Designing a minibinder against a Methanotrichaceae ferredoxin

The target is a 4Fe-4S ferredoxin, an iron-sulfur binding protein from Methanotrichaceae.

Target sequence: MKGTEEGLLRILAVDEDECIGCRACSNLWPEISAAVGLSDRGAKRTIRFPRSIEEFEARIAEGLVEACPTGAISFGLADELPGEESFALTFEMVRCRICGRPFATKKEMEYIRDRLPEPVQARGSAASWMDLCTGCRQDVGRNAAARGLIVARSWPRR

Starting binder sequence: SRLKRELKEFLKFLKKMVSPKEFRLRNTIQDLIDEVDYVETEEELDDLMDQIAEALGEAMDANQ

The predicted pose of the binder on its target:
């Protein structure tokens, strides 16, 4: 029986122009997967989305829409899948300035840079986080403290 | 002011980027949102902006 309330599917749609590849949705719902691939064409993140969510999981669908920071996720209803069971979006990644590890998508970094108010962006700690991975950022902080460069880690503008 | 409005808008975006499971970080960001309108001095504003920069780093760490 098609079209019953128990047989309806919530069809997941992602606006590829709005999606920045930040993987917030994957953190909320593990059925959305995110993986980093390396090739001679660079580092890329691929996010794979299930085409649908069962109706009994309506709270998950609501949660995904709310969790997407750019509003790229939406759902429609259907009684059967309109195509393949999953689909993927792929994003170029930025690499850590020190170690080369990919840590964020280029699109994500551009989106943040566009929205981060200029006075915050000019601060040293924000600048270093935008081009260093977590490990290297923390290592820089430890090395400065170990050498007694408190000003490099402190709240110095007061 | 325009800067305060921009700071709040960025913090709201930043809060959405952080997984709901990161309760402490999301609460920290919300506290910053709530604090923005009560900032009165240049020193308080500098403190707020440093805290926003720190929160950004933590959000990026959580999404790796």

All structures and binding effects described here are predicted by computer, and none comes from an experiment.

The first variant puts L3V, Q51N, D61Y and A62G into the starting binder, our initial baseline, and is predicted to bind far worse. In the baseline, binder D61 on helix 3 makes a hydrogen bond to target T134 and a salt bridge with target R137. Tyrosine lacks the charge for that bridge, and glycine tends to destabilize a helix. Either may matter, but the variant yields no reliable bound structure to inspect.

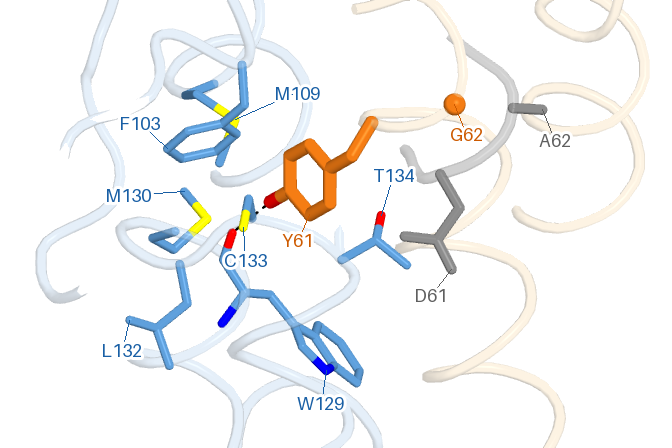
D61Y and A62G near target W129, M130 and T134, with old side chains in gray, new ones in orange and target residues in blue. Each close-up shows one of several predicted models, with close polar atoms joined by dashes; the description keeps to bonds found in a majority of the models.

Pairing G57K with D61S leaves predicted binding about the same. Serine gives up the polar bonds to target T134 and R137, while lysine lies against target W129, which glycine only grazed. The binder also shifts. New contacts may offset the loss, or the bonds of D61 may be dispensable.

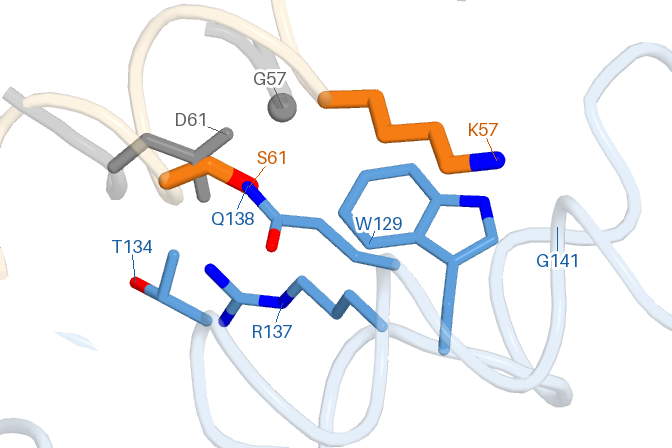
D61S and G57K with target W129, T134 and R137.

D47E and G57P, both on helix 3, are together expected to make little difference. Binder position 47 has almost no target contact with either acid, and proline, like glycine, only skims target W129 and R137. Proline usually disrupts helices, but no net cost appears here.

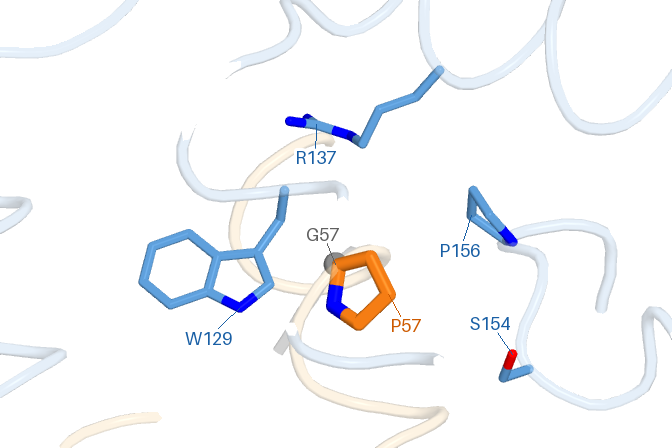
G57P beside target W129 and R137.

For K16E, D50Y, G57P and A62K, the predicted effect is strongly negative, and no dependable binding arrangement emerges. Binder K16, on helix 1, normally donates a hydrogen bond to the backbone of target E66, and binder D50 forms a salt bridge with target R123. Glutamate and tyrosine cannot fill those roles. Since G57P was just tolerated, these losses are plausible suspects.

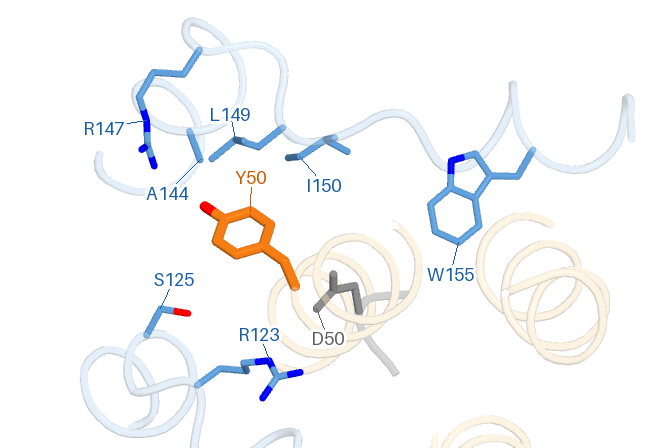
D50Y with target R123, S125 and W155.

The combination of K21R, D47E, L56Y and D61L is expected to hurt. Binder L56 nestles among target I112, L116 and W129; the larger tyrosine loses L116, and the binder moves. Leucine at 61 touches target T134 but makes no polar bonds. Positions 21 and 47 hardly meet the target, so the other two are likelier causes.

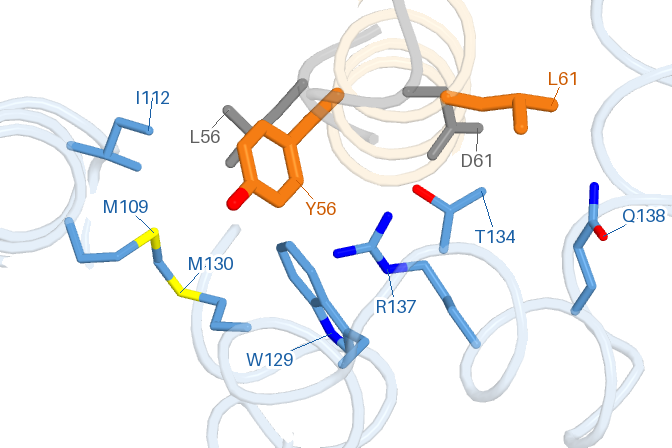
L56Y and D61L among target I112, W129, T134 and R137.

A variant carrying M17L, E54I, L56M and D61E is predicted to bind worse. Leucine at 17 trades target I112 for C22, and isoleucine at 54 reaches target W129 as methionine at 56 leaves it. Glutamate at 61 keeps the charge yet loses the bonds to target T134 and R137, suggesting that they depend on aspartate's shorter length. No single substitution can be blamed.

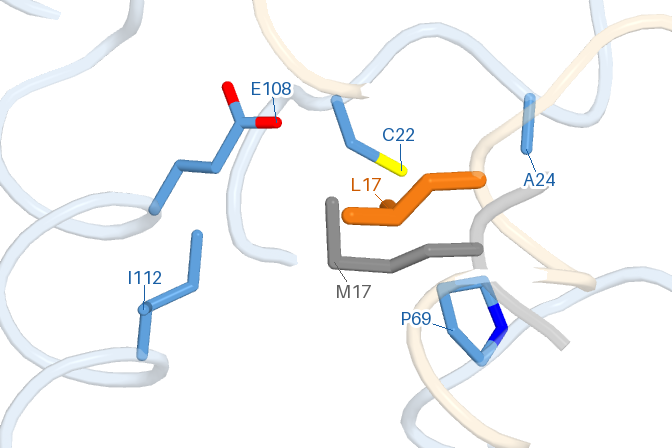
M17L near target C22, P69 and I112.

With K16W and D47L, the predicted effect is negative. Tryptophan spreads across target A24, C25, L28 and A67 to P69, but the hydrogen bond to target E66 disappears, and binder M17 loses target P69 and I112. Position 47 stays clear of the target. A broader contact may not repay what it displaces.

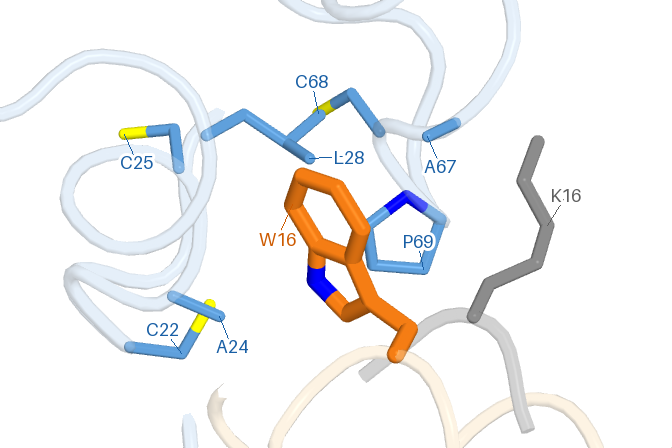
K16W with target A24, C25, L28, A67, C68 and P69.

G57F on its own is predicted to bind better. Where glycine offered no side chain, the ring now rests against target S125, A126, W129 and R137. An aromatic face suits both tryptophan and the flat end of arginine, and probably fills space left empty. Replacing glycine may also steady helix 3. This variant becomes the baseline.

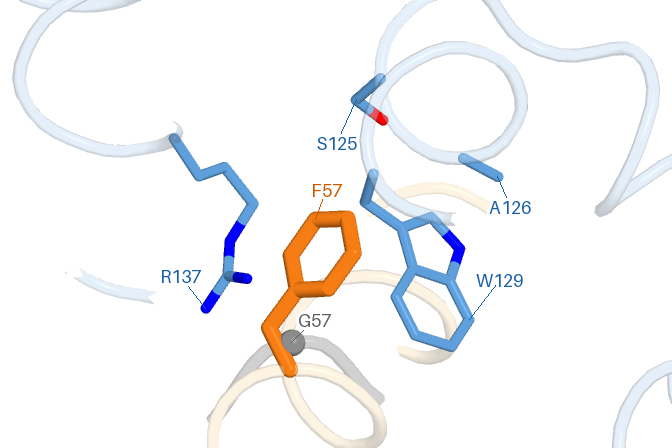
G57F with target S125, A126, W129 and R137.

E6Q and F13D, on helix 1, produce no clear predicted change. Glutamine gains contact with target P117, while aspartate largely abandons the nonpolar patch of target P69, Y111 and I112. The contacts do not explain why losing the ring costs so little. The baseline keeps E6 and F13.

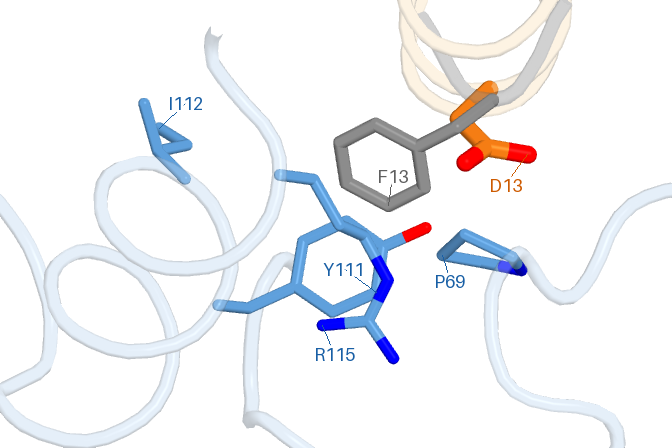
F13D near target P69, Y111, I112 and R115.

The single substitution E6K is expected to hurt. Lysine touches target P117 as glutamine did, while binder L56 loses target L116. One possible reason is that a positive charge is unwelcome near this arginine-rich surface, though the contacts show no direct repulsion.

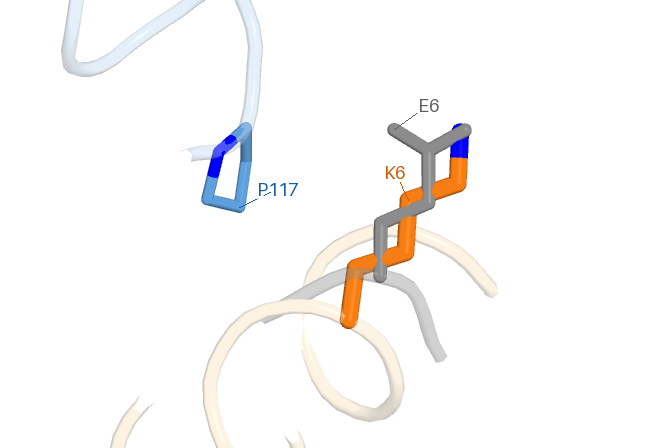
E6K next to target P117.

Combining K21Y with M49L leaves predicted binding roughly level. Tyrosine, in a binder loop, reaches target L28. Leucine on helix 3 retains target P119 and R123 but releases V120, and binder L56 loses target I112 and L116. Gains and losses may cancel, and neither substitution is kept.

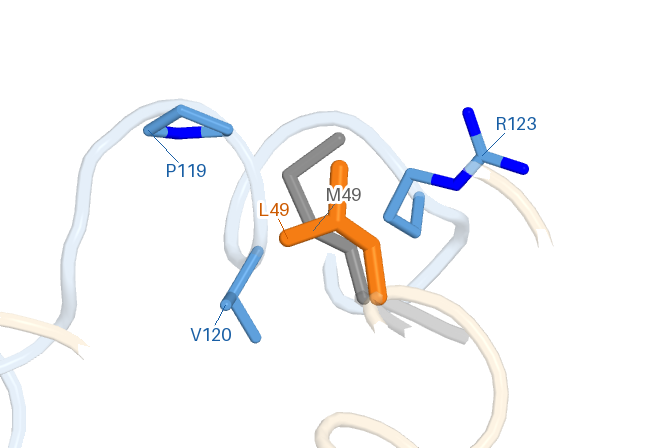
M49L with target P119, V120 and R123.

For I52V and A53L, in the middle of helix 3, the predicted effect is positive. Alanine at 53 scarcely reached target V120 and A126, whereas leucine settles against both, a good nonpolar match. Valine at 52 only brushes target L116. Leucine thus looks the likelier contributor, although it is not tested alone. Both enter the baseline.

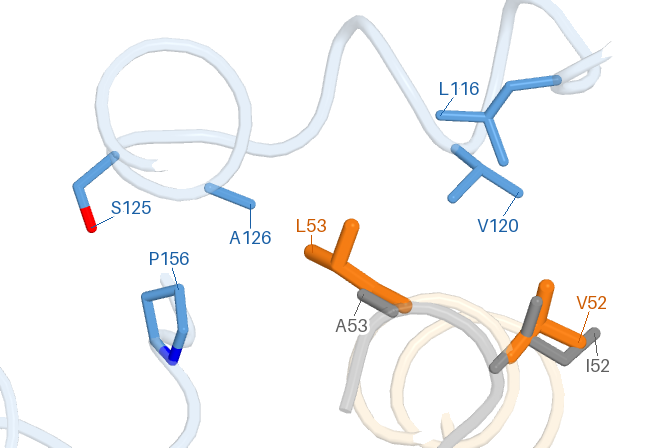
A53L and I52V near target L116, V120 and A126.

Adding L7H, M49A, A55V and E58A is expected to help. Histidine extends the contact with target P117 to P119, and alanine at 49 still meets target P119, V120 and R123 despite its small size. Binder positions 55 and 58, previously without steady contacts, now present nonpolar side chains to the ring of target W155. All four are carried forward, with the credit undivided.

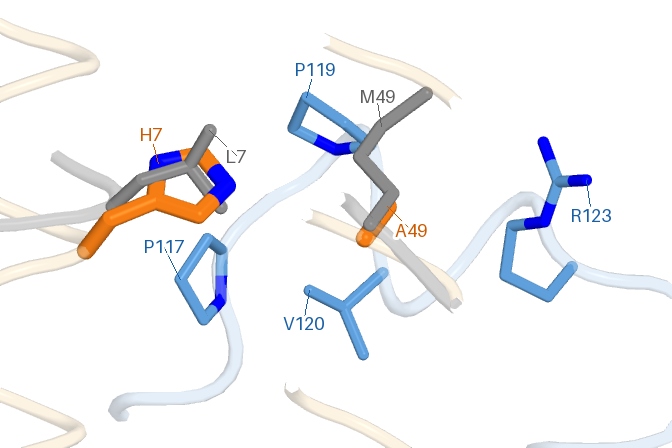
M49A and L7H with target P117, P119, V120 and R123.

A49L alone is predicted to bind worse. Leucine touches the same target residues as alanine, but binder L45 loses target P119 and binder T28 loses target W155. Perhaps the extra bulk holds the surfaces apart. Leucine was tolerated earlier in place of methionine, which is also bulky, so a preference for alanine fits both results.

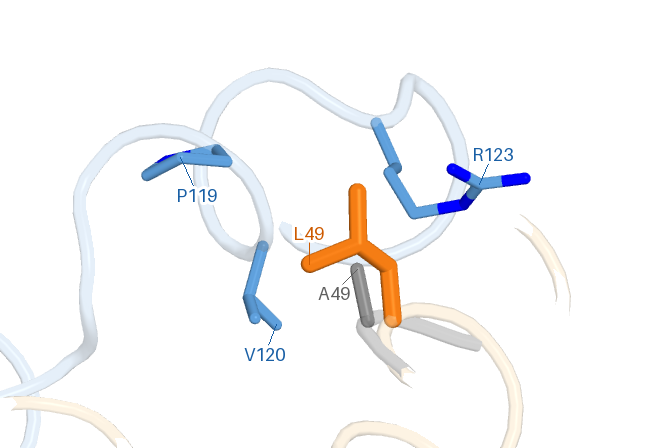
A49L against target P119, V120 and R123.

The reversion H7L is expected to be about neutral. Leucine keeps target P117 and lets go of P119. The extra contact of histidine seems to be worth little, suggesting that the earlier gain came mainly from its companions on helix 3. H7 stays in the baseline.

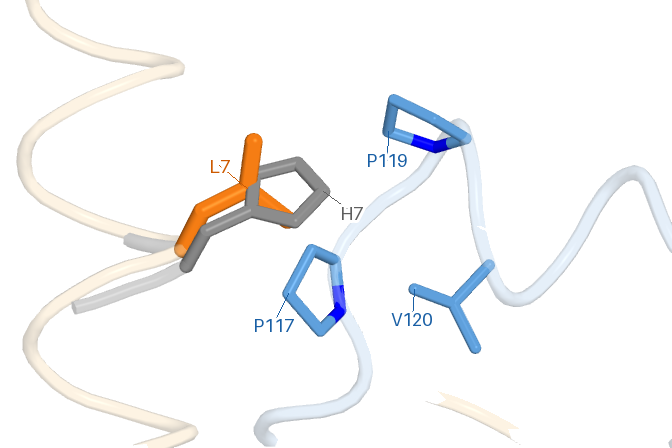
H7L beside target P117 and P119.

F13Y together with R24H has a negative predicted effect. Tyrosine retains target P69, Y111 and I112 but loses I20, while position 24, on helix 2, has no steady target contact either way. Aspartate was tolerated at 13 in an earlier background, so added polarity is an incomplete explanation. The larger side chain, or an effect of R24H within the binder, could be responsible.

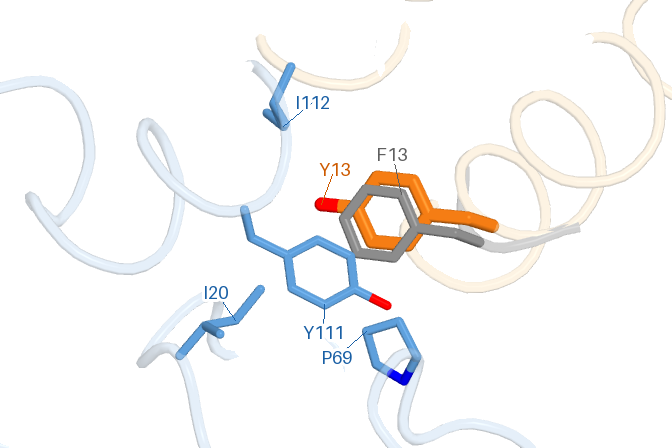
F13Y among target I20, P69, Y111 and I112.

With K16Y and D50Y, the binder is predicted to bind far worse. The tyrosines still touch target P69 and R123, respectively, but the hydrogen bond to target E66 and the D50 salt bridge are gone. Every variant replacing K16 or D50 is expected to hurt, which suggests these polar interactions matter, although neither position is changed alone.

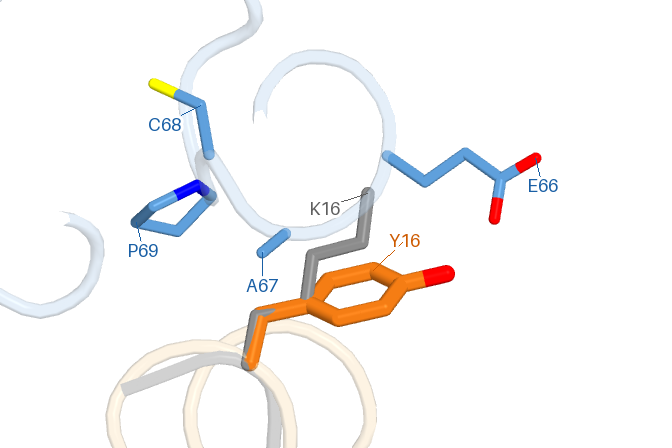
K16Y near target E66, A67, C68 and P69.

The best design overall carries L7H, M49A, I52V, A53L, A55V, G57F and E58A. It is predicted to bind far better than the start, with a confidently modelled interface.

Final binder sequence: SRLKREHKEFLKFLKKMVSPKEFRLRNTIQDLIDEVDYVETEEELDDLADQVLEVLFAAMDANQ

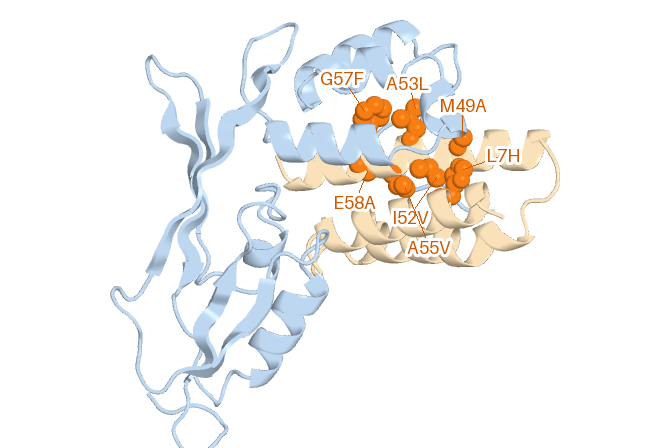
The final complex, with the target in pale blue, the binder in pale orange and side chains that differ from the start as orange spheres.

Against this target, the predictions favor a close nonpolar fit along binder helix 3. The clearest single-substitution evidence supports phenylalanine at 57, against target W129 and R137, and a small alanine at 49, facing target P119, V120 and R123. Grouped substitutions support leucine at 53 against target V120 and A126, and valine at 55 and alanine at 58 beside target W155. Binder F10 and L56 supply further nonpolar contact around target I112, while position 7 accepts histidine or leucine.

Among polar residues, the predictions favor keeping binder K16 for the backbone of target E66 and binder D50 for target R123, with weaker support for binder D61 at target T134 and R137. They disfavor lysine at 6, leucine in place of alanine at 49 and, less certainly, aromatic rings at 16 and 50, where they displace a hydrogen bond or salt bridge.